# Shaping a minibinder against a prefoldin subunit

A phenylalanine stands out from one helix of our target, its flat, greasy ring neighboured by lysine, arginine and glutamine. The protein is Prefoldin subunit 5-like from Hydroidolina, and its partner here is a 75-residue minibinder. Every structure and every effect on binding we discuss is a computational prediction, not an experimental measurement.

The target: MAAVQESAANSQIQQIPLSQLSIQQLDQIKRDIEQEISVLSDSLNALKSAQQKFSDSLDNLTLISKENEGKALMVPITSSMYIPGIMDTSEKVLVDIGTGYYAEKSVDEAKKYFRRKIEFVAKQIDKVHPALSEKSKIRNALIEELSSKVSQHMAQQAPKNPVVKPVK

The starting binder: MLEVLSAFIEIMEDFIEEYDDDDEEAKETMKYYLETAKEMKKNAKTPEEIKSALRTIASYAPAFVFFLMMDRFDE

Here is the predicted structure of the unmutated complex.
């Protein structure tokens, strides 16, 4: 609406929120950014939780892999990946002691699997974390700067009628 | 906000590609969520619609993590 006065630069005005926004508009932008931050933070936490569960499984496999490939028949994996399973072959350890998870692979293959999953989740975290950081910076800077500048710009830029200013 | 929606859609695409289980039902479910997310991003025009789309699409990402953790269950 106010940009109508600058009609030739409508698209450019939307890129400069320094002094064109009302207090109500600034508050709305702040709320929108806070919503984005909340969503990003929740997603980041879920990704980190999944990554930790994969890391726990890898740690458990690392514990048994050096000693023997047939000594430890069962390793409790407390990442909710547990099924009662029996290993009676000497070549592989099946680590399936949670609900619905097990792998009948060599310990080395299982470690590769969990490392791949950890790395994959890390890539997804890398997509979320920068956005969260950027939005947090924008929230802080925008609110502080725009509130002050909006007030100052209105006091200076408007050749107002009911201005208590001395002279313009 | 559209940039964040795009990031989540990329995450969903990556999860579907990483999913290497033979469970076609899970894969079809993931694709349905992805298609739904893309349509919501395309159709959301107002700030309120964009906020609603963001909330919905972001809620899909944790479910994709759960599917990934289960994709080796039957091996």
């Amino acid at each position: 609406m106010a940009a109508v006065q600058e009609s030739a630069a409508n698209s450019q005005i939307q890129q400069i929120p320094l002094s064109q926004l009302s207090i109500q508009q600034l508050d709305q932008i702040k709320r929108d950014i806070e919503q984005e931050i909340s969503v990003l933070s929740d997603s980041l936490n879920a990704l980190k939780s999944a990554q930790q569960k994969f890391s726990d499984s890898l740690d458990n496999l690392t514990l048994i892999s050096k000693e023997n490939e047939g000594k430890a028949l069962m390793v409790p994996i407390t990442s909710s990946m547990y099924i009662p399973g029996i290993m009676d072959t000497s070549e592989k350890v099946l680590v399936d002691i949670g609900t619905g998870y097990y792998a009948e692979k060599s310990v080395d293959e299982a470690k590769k699997y969990f490392r791949r999953k950890i790395e994959f989740v890390a890539k997804q975290i890398d997509k979320v974390h920068p956005a969260l950081s950027e939005k947090s910076k924008i929230r802080n800077a925008l609110i502080e700067e725009l509130s002050s500048k909006v007030s100052q710009h209105m006091a200076q830029q408007a050749p107002k009628n009911p201005v208590v200013k001395p002279v313009k | 906000m559209l940039e964040v929606l795009s990031a989540f859609i990329e995450i969903m695409e990556d999860f579907i590609e990483e999913y290497d289980d033979d469970d076609e039902e899970a894969k079809e479910t993931m694709k349905y969520y992805l298609e739904t997310a893309k349509e919501m991003k395309k159709n959301a025009k107002t700030p309120e619609e964009i906020k609603s789309a963001l909330r919905t699409i972001a809620s899909y990402a944790p479910a994709f993590v759960f599917f990934l953790m289960m994709d080796r269950f039957d091996e």

That ring is the target's Phe120. The binder meets it, and a second stretch from target Asp32 to Lys53, mainly with helices 1 and 3. We compare each mutant with the template, the best design so far.

## Valine 4 to phenylalanine, phenylalanine 8 to glycine

With these two substitutions in helix 1, the mutant ranks far lower. In the template, binder Val4 rests on target Leu40, and binder Phe8 covers target Val39 and Ser43. The mutant has no dependable docking arrangement. Crowding at one position and a cavity at the other are both plausible, but we cannot separate them.

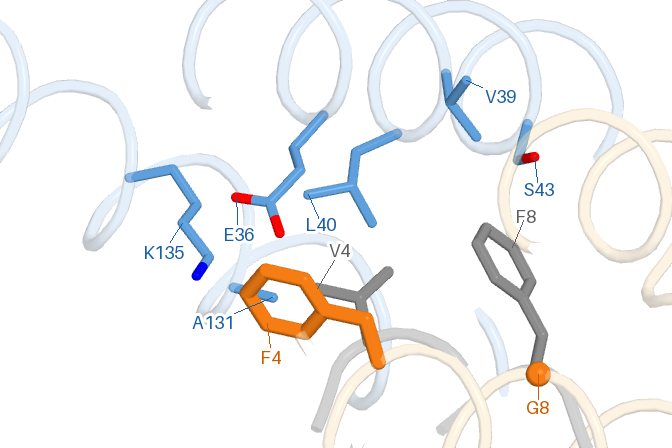
Valine 4 to phenylalanine and phenylalanine 8 to glycine, overlaid on the template's pose near target Val39, Leu40 and Ser43, with old side chains gray, new ones orange and target residues blue. Dashes in these pictures mark polar contacts in a single prediction; some don't hold up in repeat predictions, and the text doesn't count them.

## Leucine 68 to alanine

Trimming this helix 3 leucine to alanine makes a much poorer predicted binder. Binder Leu68 lies against target Lys117 and Phe120, and without it the model finds no reliable placement. A methyl group is probably too short to cover the ring and the lysine's carbon chain.

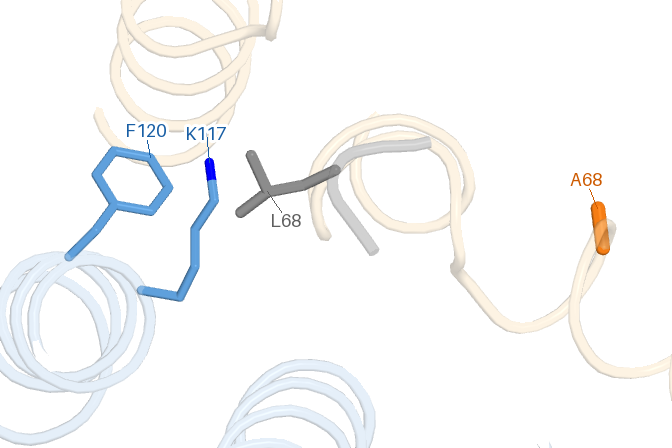
Leucine 68 to alanine, overlaid on the template's pose beside target Lys117 and Phe120.

## Methionine 70 to asparagine

Predicted affinity rises with asparagine at this helix 3 position, and the mutant becomes our template. Neither side chain holds a steady contact with the target. The binder shifts its pose, but no direct interaction explains the gain.

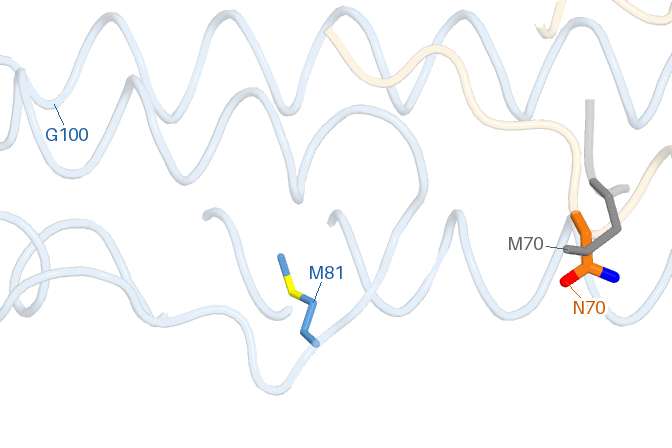
Methionine 70 to asparagine, with target Met81 and Gly100.

## Valine 4 to tyrosine, phenylalanine 15 to glutamine, methionine 69 to glutamine, phenylalanine 73 to leucine

This combination ranks far below the template. It alters the binder's grip on several target patches: Val4 on Leu40, Phe15 on Leu47 and Phe120, Met69 on Ala50, Lys53 and Phe54, and Phe73 on Tyr113. No trustworthy pose remains. Polar glutamines may suit those greasy surfaces badly, though no single substitution can be blamed.

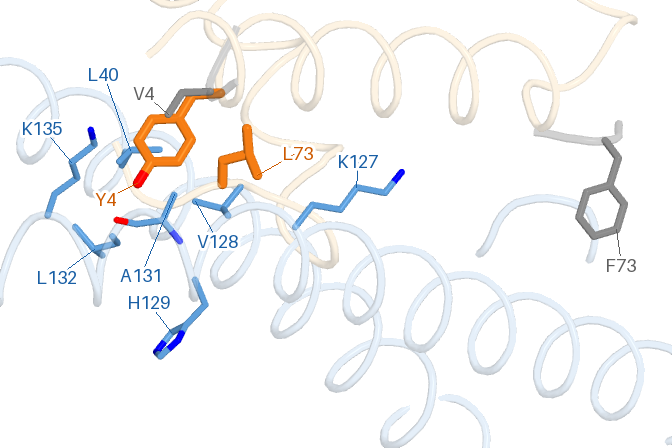
Valine 4 to tyrosine and phenylalanine 73 to leucine, overlaid on the template's pose, with target residues including Leu40, Val128 and Leu132.

## Glutamate 3 to tyrosine, alanine 7 to glutamine, arginine 55 to tyrosine, phenylalanine 73 to tyrosine

Together, these lower predicted affinity. The pose moves, with binder Tyr3 and Gln7 only grazing target Ala131 and Lys127. Binder Tyr55 settles on target Val39, where arginine had only brushed Gln35, but position 73, in the closing loop, loses target Tyr113. The new packing may not repay that loss.

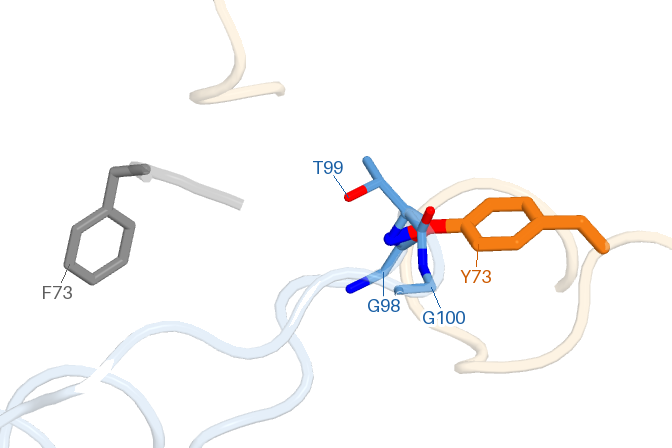
Phenylalanine 73 to tyrosine near target Gly98, Thr99 and Gly100, with the old binder overlaid on the new pose.

## Valine 4 to alanine, alanine 7 to methionine

This helix 1 pair ranks about level with the template, which we keep. Binder Ala4 gives up target Leu40 and just skims Glu36. Binder Met7 reaches target Lys127 and Val128, which alanine did not, while binder Ile11 leaves Lys127. The gains and losses may cancel.

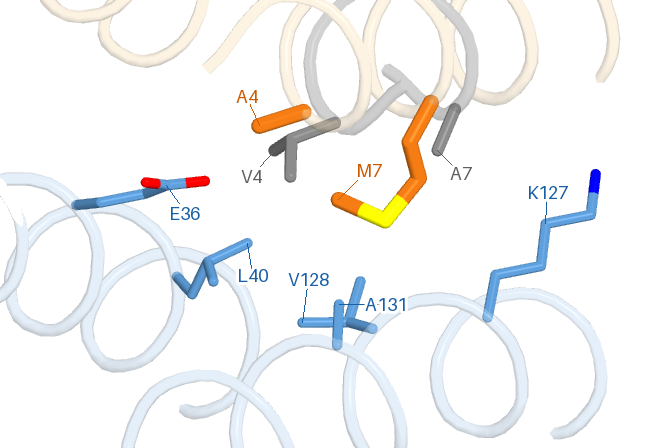
Alanine 7 to methionine and valine 4 to alanine, with target Glu36, Leu40, Lys127 and Val128.

## Methionine 69 to tryptophan

Tryptophan at this helix 3 position gives a poorer predicted binder. It keeps methionine's contacts with target Lys53 and Phe54 but loses Ala50. The pose shifts, and binder Asp71 loses a backbone hydrogen bond with target Tyr113. A rigid double ring probably fits less well here than a flexible chain.

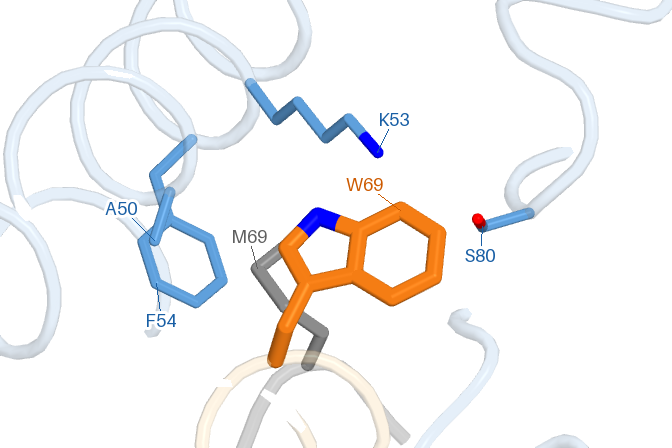
Methionine 69 to tryptophan, beside target Ala50, Lys53 and Phe54.

## Alanine 7 to leucine, aspartate 14 to asparagine

The mutant with both helix 1 substitutions ranks higher, so we carry them forward. Binder Leu7 takes over from Ile11 against target Lys127. Binder Asn14 stays on target Phe120 and Gln124, trading aspartate's salt bridge with Lys127 for a hydrogen bond to Gln124. Binder Glu10 now pairs with that lysine. The combination seems to satisfy both polar partners.

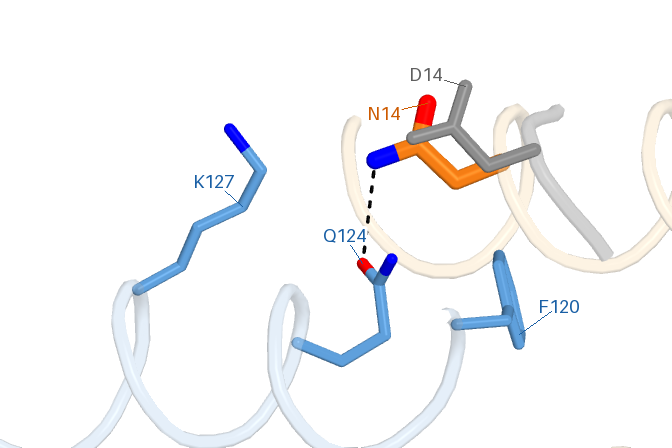
Aspartate 14 to asparagine, with target Phe120, Gln124 and Lys127.

## Methionine 1 to tyrosine

Predicted affinity falls sharply when tyrosine opens the chain. Binder Met1 lies along target Asp32 and Glu36, making a backbone hydrogen bond with the latter. The mutant cannot be placed with confidence. Tyrosine has the same backbone, so its bulkier, stiffer side chain is the likely difficulty.

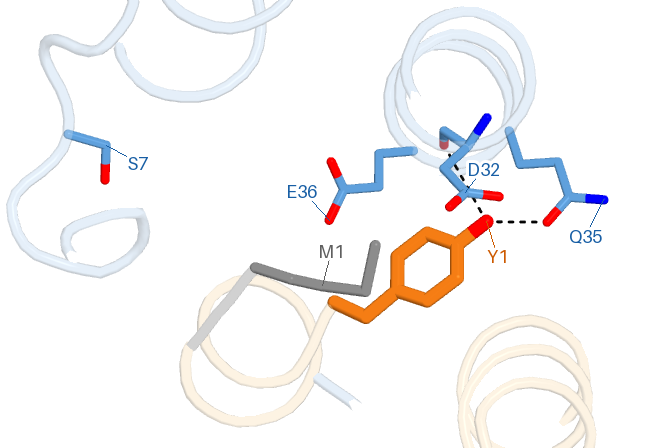
Methionine 1 to tyrosine, near target Asp32, Gln35 and Glu36.

## Arginine 72 to lysine, glutamate 75 to aspartate

These substitutions in the closing loop leave predicted affinity essentially unchanged, and the template stays. Binder Arg72 leans on target Ile97, whereas lysine only brushes Tyr113. Position 75 loses a faint touch on target Lys105. Both charges are preserved, and these contacts seem to matter little.

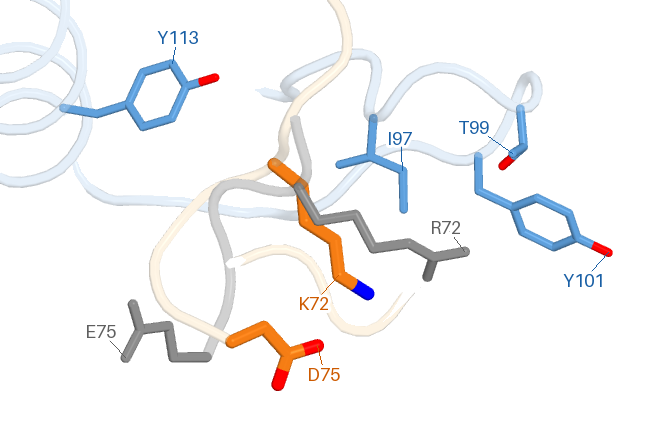
Arginine 72 to lysine and glutamate 75 to aspartate, with target Ile97, Tyr101 and Tyr113.

## Methionine 1 to phenylalanine, glutamate 3 to lysine, phenylalanine 8 to leucine, alanine 58 to serine

Here we get a far poorer predicted binder. In the template, binder Met1, Phe8 and Ala58 line the target helix from Asp32 to Ser43, while Glu3 has no steady partner. The mutant's docking is uncertain. A ring at position 1 recalls the tyrosine result, but any of the substitutions could contribute.

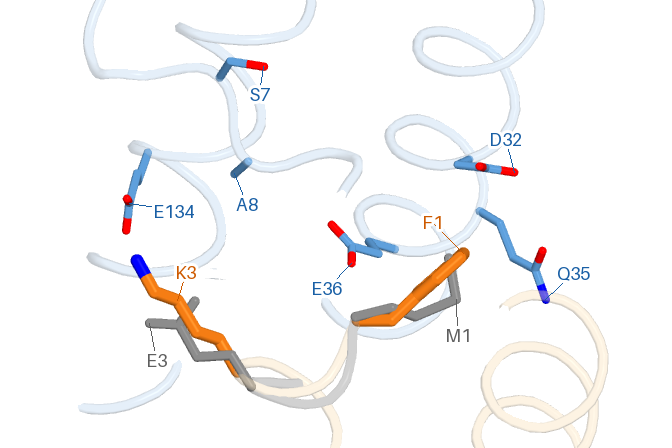
Methionine 1 to phenylalanine and glutamate 3 to lysine, with target Asp32, Gln35 and Glu36.

## Glutamate 18 to lysine, arginine 55 to tyrosine

The ranking drops steeply for this pair. Binder Lys18, in helix 1, still touches target Phe120 but forfeits glutamate's salt bridges with Arg116 and Lys117, and binder Asn14 loses packing on target Gln124. Binder Tyr55 gains packing on target Gln35 and Val39, as does binder Val65 on Leu47 and Ala50. Putting a positive charge beside two others probably outweighs those gains.

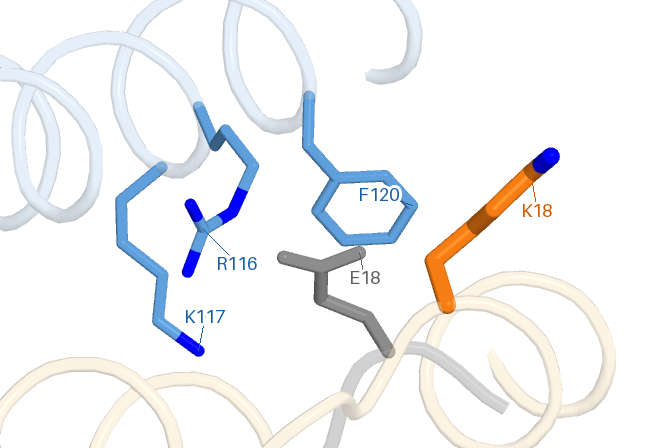
Glutamate 18 to lysine, with target Arg116, Lys117 and Phe120.

## Asparagine 70 to isoleucine

With isoleucine here, the mutant ranks lower. The new side chain only grazes target Thr99, and neighbouring binder Met69 loses target Ala50. Asparagine has now outranked two hydrophobic residues, perhaps by influencing how the end of helix 3 sits.

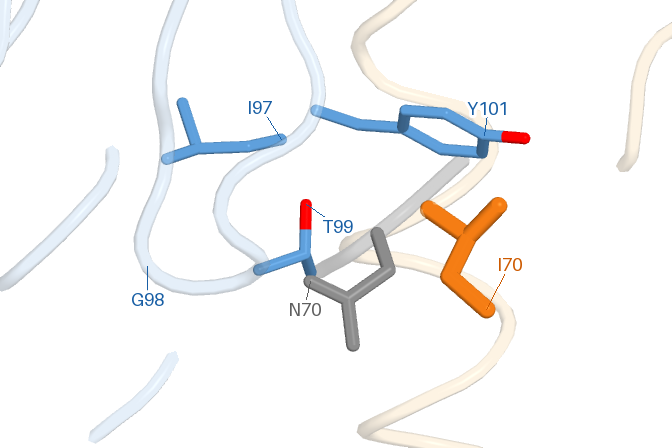
Asparagine 70 to isoleucine, near target Ile97, Gly98 and Thr99.

## Aspartate 71 to glutamate

Lengthening this loop acid to glutamate yields a better predicted binder and a new template. Binder Glu71 keeps the salt bridge to target Lys117 and now packs against Tyr113, where aspartate had a backbone hydrogen bond. Binder Phe73 also gains target Met81. The extra methylene may let one side chain serve both the charge and the ring.

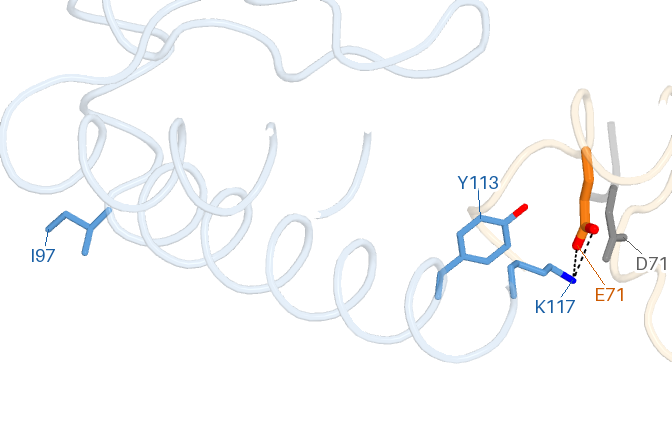
Aspartate 71 to glutamate, with target Tyr113 and Lys117.

## Leucine 54 to serine

Serine at this helix 3 position reduces predicted affinity. Binder Leu54 covers target Glu36 and Val39, and the small, polar replacement holds neither. Binder Lys51 also loses its backbone hydrogen bond with target Gln35, and binder Phe73 leaves Met81. Hydrophobic reach appears to matter here.

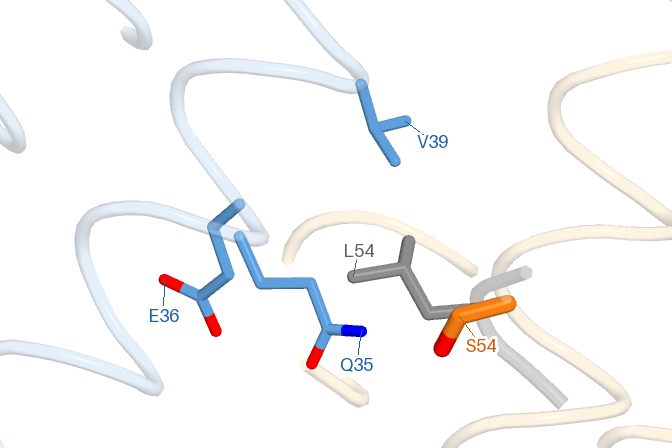
Leucine 54 to serine, with target Gln35, Glu36 and Val39.

## Phenylalanine 73 to isoleucine

Isoleucine in this loop position ranks much like the template, so phenylalanine stays. Binder Ile73 keeps target Tyr113 and exchanges Met81 and Ala110 for Phe114, while binder Glu71 loses its packing on Tyr113. A nonpolar side chain without a ring apparently suffices.

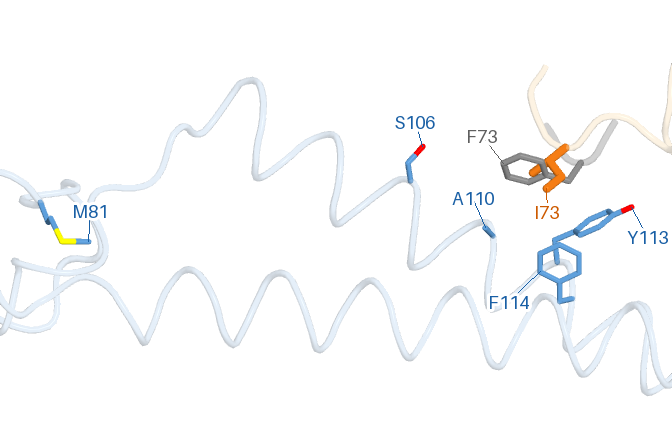
Phenylalanine 73 to isoleucine, among target Met81, Ala110, Tyr113 and Phe114.

## Phenylalanine 8 to leucine, aspartate 20 to glutamate, lysine 51 to arginine, proline 62 to leucine

Predicted affinity climbs with this set, which becomes the template. Aspartate at binder loop position 20 only skimmed target Lys117, whereas glutamate packs against Tyr113 and Lys117 and forms salt bridges with Arg116 and Lys117. Binder Arg51 preserves lysine's bonds to target Asp32 and Gln35.

Binder Leu8 keeps target Val39 but releases Leu40 and Ser43, and binder Leu62 lightly touches target Asp42, Ser43 and Ala46. Helix 3 also gains contacts with target Gln35, Ala46 and Lys53. The new salt bridges are an attractive explanation, but the credit belongs to the whole set.

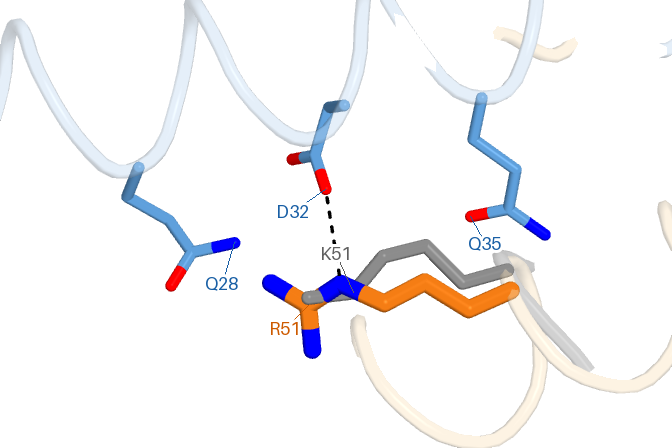
Lysine 51 to arginine, with target Gln28, Asp32 and Gln35.

## Valine 4 to methionine, glutamate 18 to arginine, leucine 54 to glutamate, alanine 58 to phenylalanine

This mutant is a much poorer predicted binder, and the model settles on no convincing pose. Judging from the template, binder Arg18 would face target Lys117, and binder Glu54 would face target Glu36, both like-charge pairings. Binder Met4 and Phe58 might crowd target Leu40 and Val39. These remain untested individually.

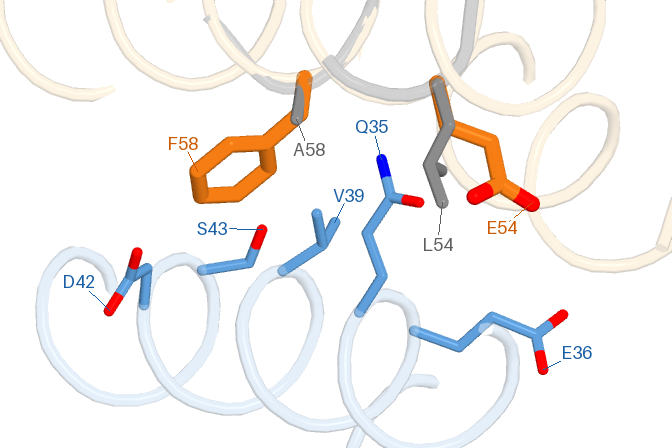
Leucine 54 to glutamate and alanine 58 to phenylalanine, overlaid on the template's pose near target Gln35, Glu36 and Val39.

## The resulting design

The best design overall is our last template, which ranks far above the start and has a confidently predicted interface. It carries Leu7, Leu8, Asn14, Glu20, Arg51, Leu62, Asn70 and Glu71.

Its sequence: MLEVLSLLIEIMENFIEEYEDDDEEAKETMKYYLETAKEMKKNAKTPEEIRSALRTIASYALAFVFFLMNERFDE

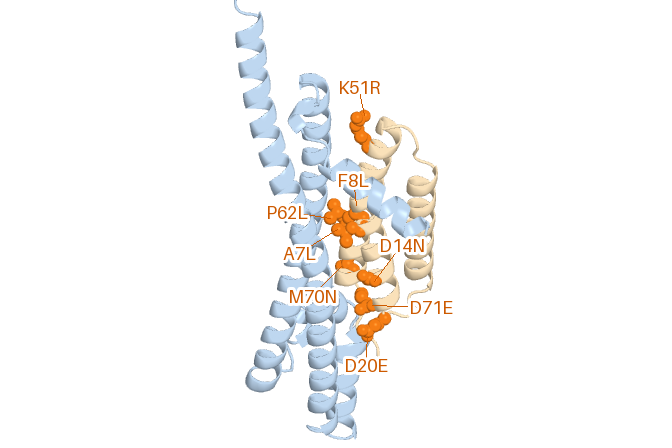
The whole final complex, with the target pale blue, the binder pale orange and side chains that differ from the start as orange spheres.

## What this target wants

The predictions favor nonpolar cover for target Phe120, supplied by binder Phe15 and Leu68, surrounded by matching polar groups. Glutamates at binder positions 18, 20 and 71 meet target Lys117, with Glu20 also reaching Arg116. Binder Asn14 and Glu10 pair with target Gln124 and Lys127.

Along the other stretch, the models favor nonpolar residues at binder positions 4, 8, 54 and 58 around target Val39 and Leu40, flexible methionines at 1 and 69, and a positive charge at 51 facing target Asp32. In the binder, asparagine is preferred at 70, and either phenylalanine or isoleucine serves at 73.

They argue against shrinking binder Leu68, putting serine at 54, or placing large rings at 1 or 69. Positive charge at binder position 18 also looks unfavorable, although we have seen it only alongside other substitutions.